A nanobody against Sulfitobacter glycerol-3-phosphate cytidylyltransferase

The starting design is a nanobody modelled against glycerol-3-phosphate cytidylyltransferase from Sulfitobacter. All structures and binding effects here are computed, and none has been measured. Residues are numbered sequentially along each chain, without an antibody numbering scheme.

Target sequence: MIVTSIPHRVLLTYGVFDDLGPDSTARLRRLSGLGRELIVGCATDALCRRMGRPVTTPYAVRRMRLERTRYVSRVIGQDCWDQLRTDIVNYNVSALALGTVPAGVDLGSLADIVQLLPLPGRVAPYVDTDARLAS

Starting nanobody: EVQLVESGGGLVQAGGSLRLFCAASGFTVSSYSMAWLRQAPGKRREWVALISKGGRLFYADSVKDRFTISRDNAKNTVSLQMNSLKPEDTAIYFCARLSPNIEPLWGQGTQVTVSS

Backbone model:
């Protein structure tokens, strides 16, 4: 008998989601299977500008599309990377699955308050315009 | 019964100092990561400081070098020393117990008001 771990209570992932293509949707589907709830932090237009990440879809639309996705339990806005610990605590996050993060964000230091999970699928779809091309 | 009780809040002038305390009962503070968060009027609750289970300290950029989190294992308390207070620090401050394996435990909060 394979003994599986109890599913995580709440998973958190961040992303831009300029286009909800098959790769992004498959990632959300896999994440949703690892926990009871999946929370997605959708990068605001202001954060995208600060990161130098061009987007073609405004935040309000990107957020609304995520909210309509059956794999996503809740969408929150991501205004900055400093909010990560706030979101973990406020939303009772037990597991974190992120792709590439900016320099200075120390994910390892979070291991005593969340489990760090690998991001399924492609290496960097979270901030990458290539996500549209990979559909 | 497991609970957290914050104390030490009050009214203080800008530039002043205040020390908050978080008393834990029903568990040992050194066995968990402990954090302070705050909620200013009209804003979402935000993280302020954390002391990890292993004793590492982390601070939000807005309070770095002004606030100090510490743990007193003998008294089973966590405290937050707040120096050089600004009106922007006005908020309800909450203590929280954190672990990847169990739900966060919250206190009821203590009000800090910084007058200009």

The nanobody's framework lies against the target helix running from Asp82 to Asn90. Binder Trp47 packs on target Arg85 and Thr86, while binder Leu37, Leu98 and Trp106 gather around target Val89. The CDR loops reach a neighbouring target stretch, Asp112 to Val114. Each mutant is compared with the parent sequence, meaning the best design so far.

What happens with P104Q, in CDR3?

Prediction: The modelled interface is about as good as before, so the parent sequence stays. Proline touched target Asn92. Glutamine keeps that contact, packs on Val89 and hydrogen-bonds to the Ile88 backbone, while binder Glu103 gains a salt bridge to target Arg9. These additions bring no clear benefit.

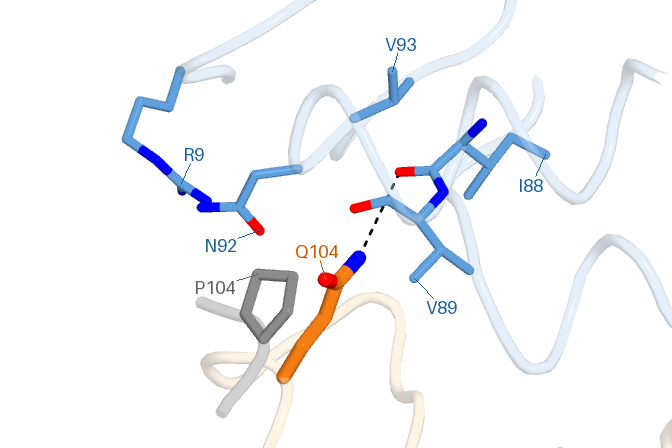
P104Q near target Ile88, Val89 and Asn92, with the old side chain gray, the new one orange and target residues blue. Here and below, any dashes link polar atoms that lie close in one sampled model; some don't hold up in repeat predictions, and the text doesn't count them.

How does F58L in CDR2 fare together with P100G and E103D in CDR3?

Prediction: The mutant is far less likely to bind, by the model, and is dropped. Phe58 lay against target Arg85 and Ser109, Pro100 against Asp112 to Val114, and Glu103 against Asn92. With all three shortened, no reliable pose emerges, perhaps because too much contact surface is gone.

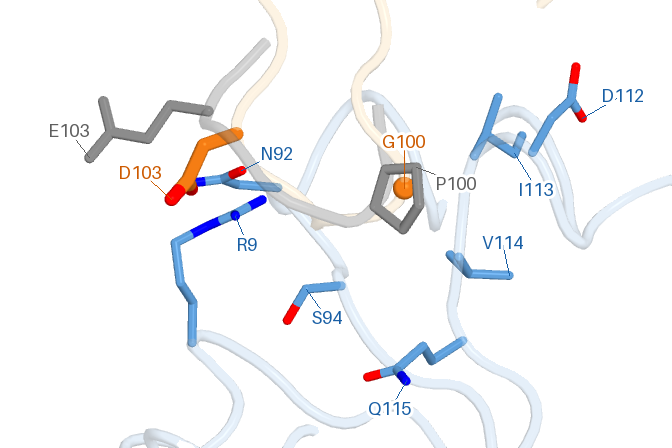
P100G and E103D laid onto the earlier pose, near target Asn92 and Asp112 to Val114.

Suppose S52T in CDR2 is combined with P100Y and P104Q?

Prediction: The modelled interface improves, and this becomes the parent sequence. Tyr100 extends proline's packing to target Ser94 and Gln115, and its backbone hydrogen-bonds to Arg9, Asp112 and Ile113. Gln104 bonds to the target's Val89 backbone, while Thr52 only grazes Ser109. Since P104Q alone changed little, tyrosine's broad ring is a plausible contributor, though it is not tested alone here.

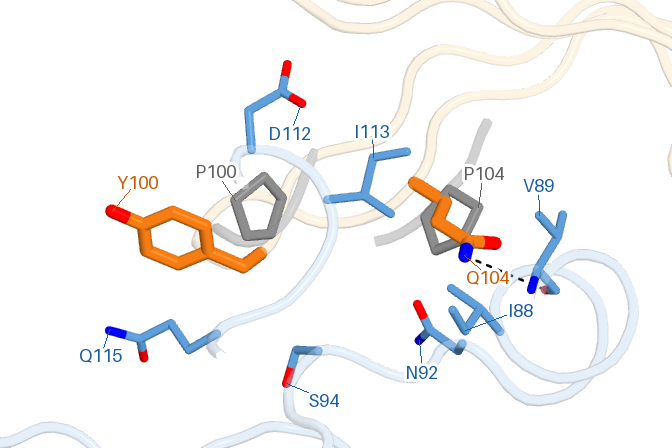
P100Y and P104Q near target Val89, Ser94, Asp112 and Gln115.

What do L98W and S99A do in CDR3?

Prediction: Binding becomes far less likely in the model, and both are discarded. Leu98 packed between target Val89 and Ile113, and the Ser99 backbone bonded to Arg9. The mutant finds no dependable placement. Tryptophan may be too bulky for that hydrophobic gap, although alanine could share the blame.

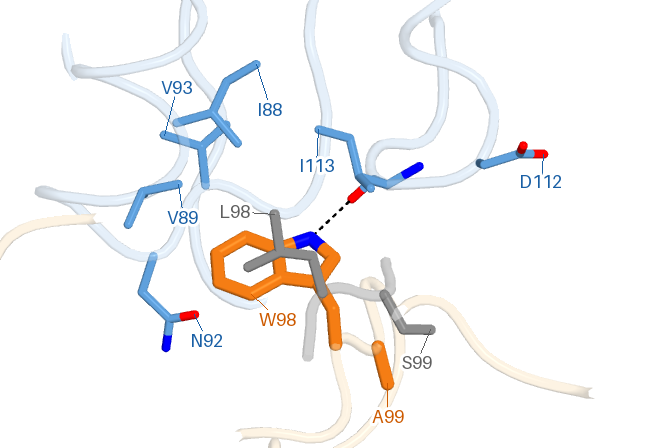
L98W and S99A near target Val89 and Ile113.

And F58Y in CDR2 with I102L in CDR3?

Prediction: This mutant is predicted to bind more weakly and is set aside. Tyr58 keeps phenylalanine's contact with target Ser109 but loses Arg85. Leu102 lacks the backbone bond that isoleucine made to target Arg9. Both replacements are conservative, yet each gives up a contact.

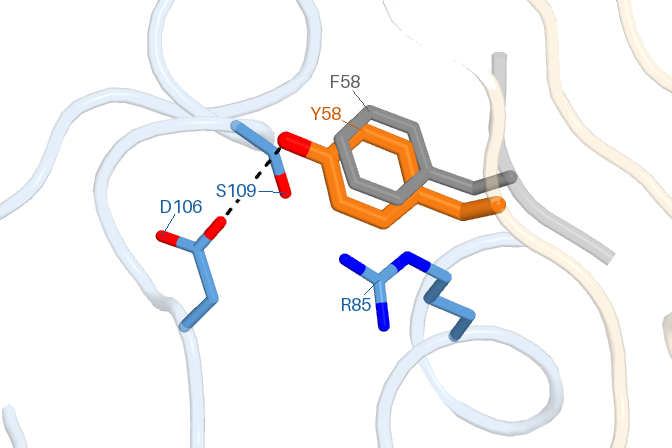
F58Y near target Arg85, Asp106 and Ser109.

Where does the combination T52L, Y100N and I102Y lead?

Prediction: The modelled interface deteriorates sharply, leaving the parent sequence in place. None of the new residues holds a steady contact, so Tyr100's packing and Ile102's bond to target Arg9 vanish. The nanobody shifts, and binder Arg56 loses its salt bridge to target Asp106. Small, polar asparagine probably cannot stand in for the ring, but three things changed at once.

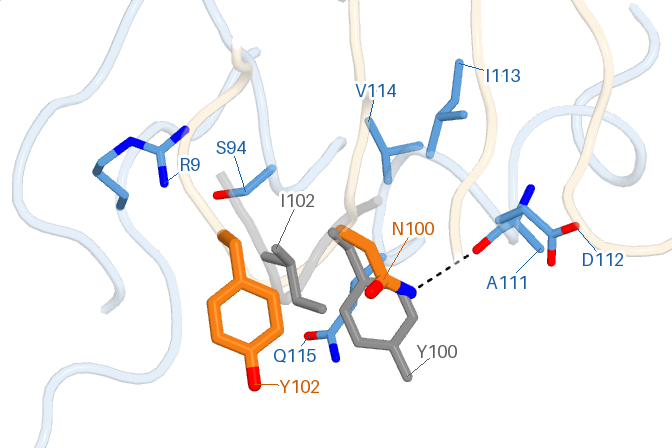
Y100N and I102Y near target Arg9 and Asp112 to Gln115.

What about S33H in CDR1, with S99Y and E103D in CDR3?

Prediction: By the model, the mutant is much less likely to bind, and it is not kept. Ser33 hydrogen-bonded to target Asp112, the Ser99 backbone to Arg9, and Glu103 reached both Arg9 and Asn92. No trustworthy pose remains. Histidine may crowd Asp112, or the shorter aspartate may fall short of its partners.

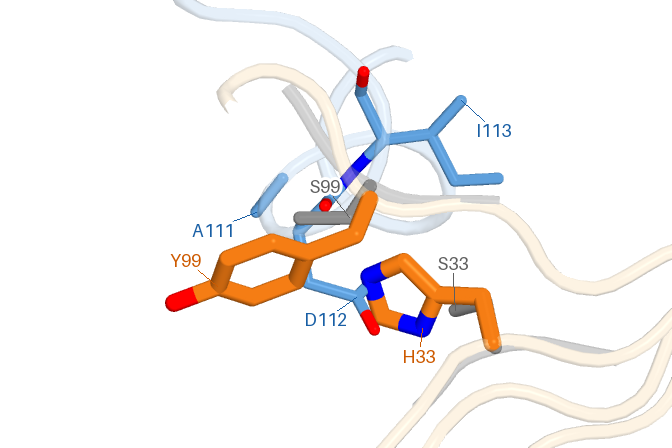
S33H and S99Y laid onto the earlier pose, near target Asp112 and Ile113.

How does the model treat L50F in CDR2 paired with S99R in CDR3?

Prediction: The mutant is predicted to bind more tightly, and both replacements carry forward. Leu50 packed only on target Ile113, whereas phenylalanine also reaches Arg85 and Val89, and binder Trp47 gains contacts with target Asp82. Arg99 loses serine's backbone bond to Arg9 and merely brushes the target. Better filling by the ring is a reasonable, though unproven, explanation.

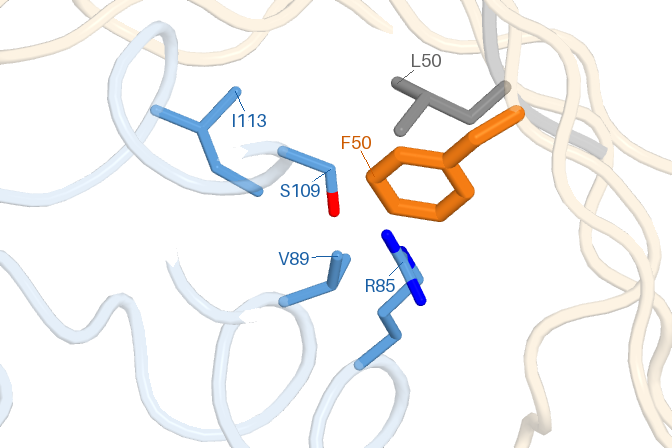
L50F among target Arg85, Val89 and Ile113.

Does N101Q, one extra methylene in CDR3, matter?

Prediction: The modelled interface deteriorates, so asparagine stays. Asn101 had no lasting contact, and glutamine only skims target Arg9 and Asp112. Neighbouring Tyr100 loses its hydrogen bond to target Gln115 but gains other contacts, so the contacts offer no clear explanation.

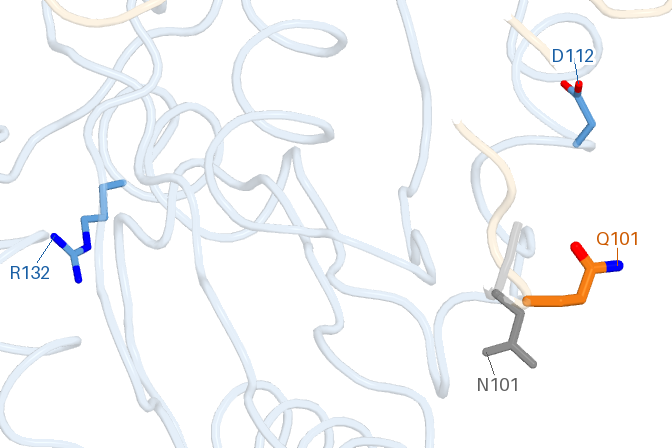
N101Q near target Asp112 and Arg132.

What follows from F50V and Y59S, both in CDR2?

Prediction: The modelled chance of binding falls steeply, and the pair is rejected. Phe50 spanned target Arg85, Val89 and Ile113, while Tyr59 hardly met Asp82. The mutant has no reliable pose. Valine may leave a cavity, and losing tyrosine may unsettle the nanobody itself.

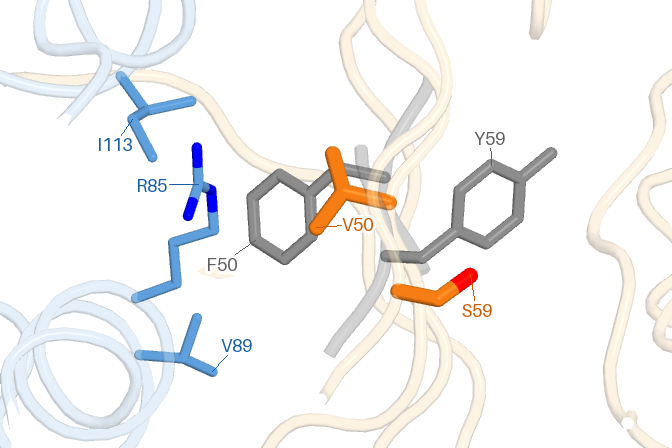
F50V and Y59S, with target Arg85, Val89 and Ile113.

What is the effect of K53G alone, in CDR2?

Prediction: Lysine stays, because the mutant is far less likely to bind, by the model. Lys53 bonded to target Asp112 through its backbone, which glycine could also do, yet no convincing pose is found. Glycine may loosen the loop, or the positive charge may matter near this acidic residue.

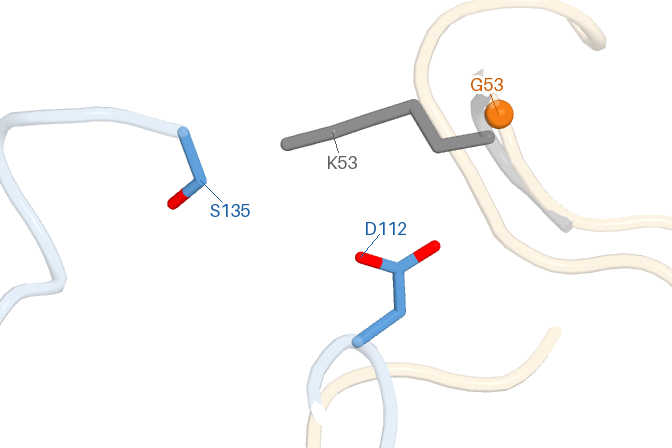
K53G laid onto the earlier pose, near target Asp112 and Ser135.

How do T52D and F58I work out in the same loop?

Prediction: Much weaker binding is predicted, and neither is retained. Ile58 packs on target Arg85 but, unlike phenylalanine, misses Ser109. Asp52, as peripheral as threonine was, puts a negative charge near target Asp112. Repulsion might explain why Lys53 loses its bond there. Binder Tyr100 also lets go of target Gln115.

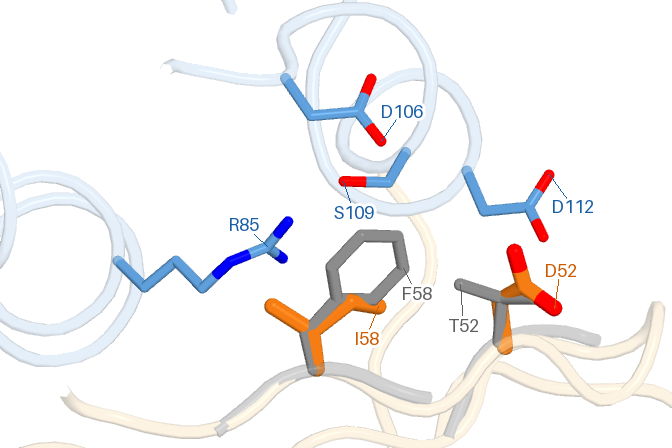
F58I and T52D near target Arg85, Ser109 and Asp112.

What does S33T, an added methyl group in CDR1, bring?

Prediction: The modelled interface improves, giving a new parent sequence. Threonine keeps serine's hydrogen bond to target Asp112 and adds packing on Ile113. Binder Phe50 gives up its own contact with Ile113, and Trp47 loses one bond to target Asp82. Threonine seems to suit a spot with one polar and one hydrophobic neighbour.

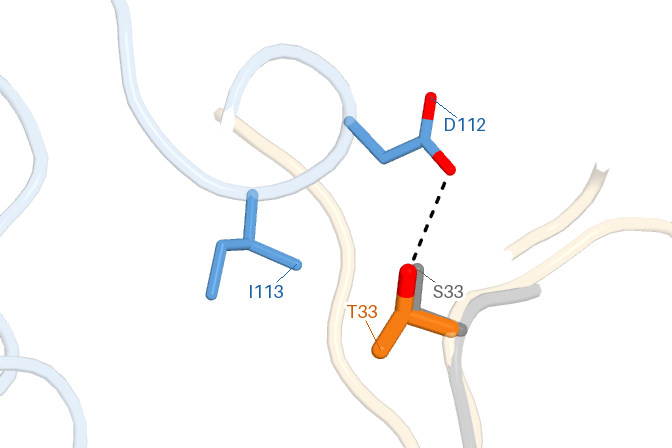
S33T beside target Asp112 and Ile113.

What if Y100P restores the original proline in CDR3?

Prediction: The mutant is predicted to bind more weakly, so tyrosine remains. Of tyrosine's packing on target Ser94, Ile113, Val114 and Gln115, proline keeps only Ile113. The hydrogen bonds to Gln115 and the Asp112 backbone also go. This single replacement supports a role for tyrosine's reach and for a backbone NH, which proline lacks.

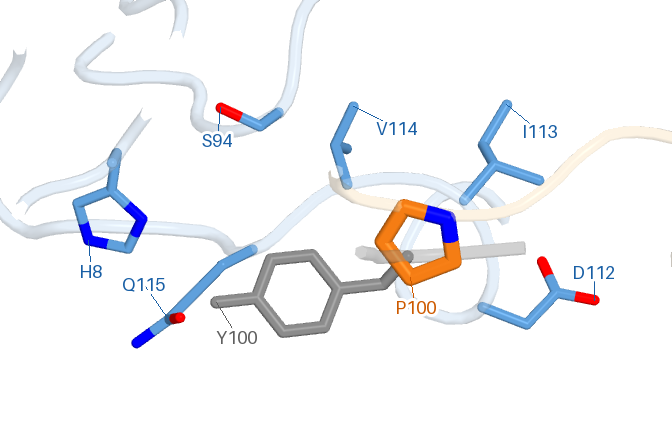
Y100P near target Ser94 and Asp112 to Gln115.

How do L98V and N101W fare in CDR3?

Prediction: The modelled interface deteriorates greatly, and the mutant is discarded. Val98 still packs on target Val89 and Ile113, and Trp101, like asparagine, scarcely meets Arg9. Elsewhere, the Arg56 salt bridge to target Asp106 and the Tyr100 backbone bond to Asp112 disappear. The local contacts do not explain so large a drop.

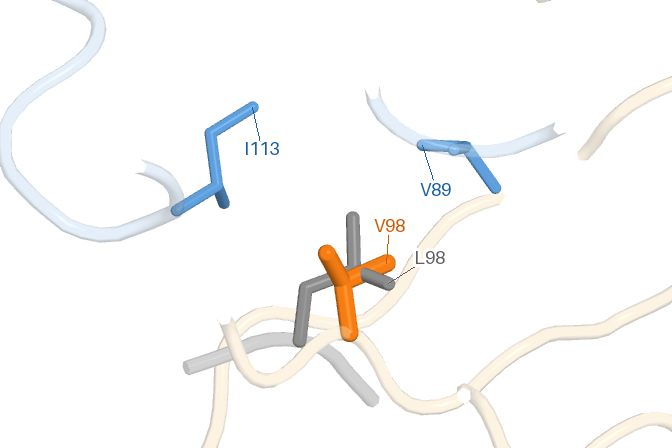
L98V beside target Val89 and Ile113.

And F50L in CDR2 together with Y100R in CDR3?

Prediction: Binding is less likely by the model, and the parent sequence stands. Leu50 still touches target Arg85. Arg100 keeps much of tyrosine's packing and bonds to the target's Ala111 backbone, but loses Ser94 and the Gln115 hydrogen bond. Binder Thr33 and Trp47 lose contacts too, so neither replacement can be singled out.

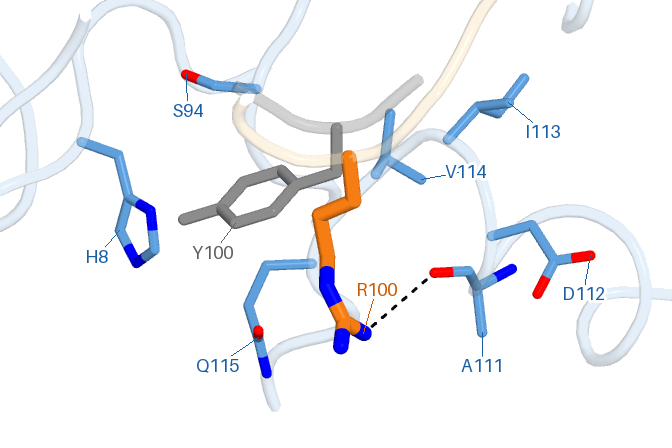
Y100R near target Ser94, Ala111, Asp112 and Gln115.

The best design overall carries S33T, L50F, S52T, S99R, P100Y and P104Q. The model is confident in its interface and finds it far more likely to bind than the starting design.

Final nanobody: EVQLVESGGGLVQAGGSLRLFCAASGFTVSSYTMAWLRQAPGKRREWVAFITKGGRLFYADSVKDRFTISRDNAKNTVSLQMNSLKPEDTAIYFCARLRYNIEQLWGQGTQVTVSS

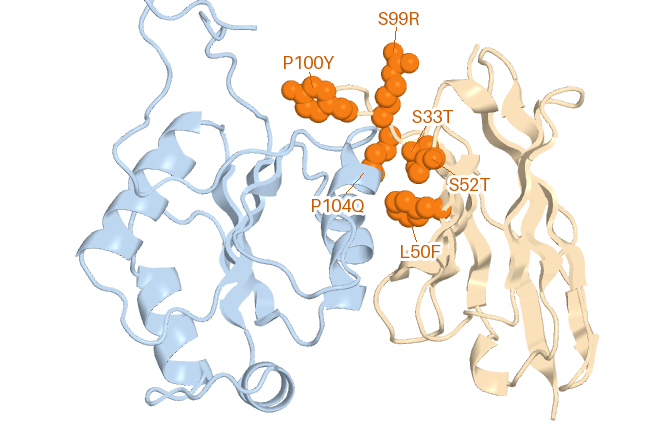
The final complex, with the target pale blue, the binder pale orange and side chains that differ from the start as orange spheres.

What does this target want from a binder? Along its helix, the predictions favor hydrophobic cover: binder Leu37, Leu98 and Trp106 around target Val89, and aromatic Trp47, Phe50 and Phe58 against target Arg85. Binder Arg44 and Arg56 supply positive partners for target Asp87 and Asp106, and Arg45 hydrogen-bonds to target Asn90. Several of these binder positions were never varied, so their support comes from the modelled structure only.

At target Asp112 to Gln115, the predictions favor threonine at binder position 33 for its hydroxyl and methyl, lysine at 53, and tyrosine at 100 for broad packing and hydrogen bonding. Single replacements argue against glycine at 53, proline at 100 and glutamine at 101. Less certainly, since these came in combinations, the predictions discourage shrinking Phe50, replacing Phe58, resizing Leu98, shortening Glu103 or placing an acidic side chain near target Asp112.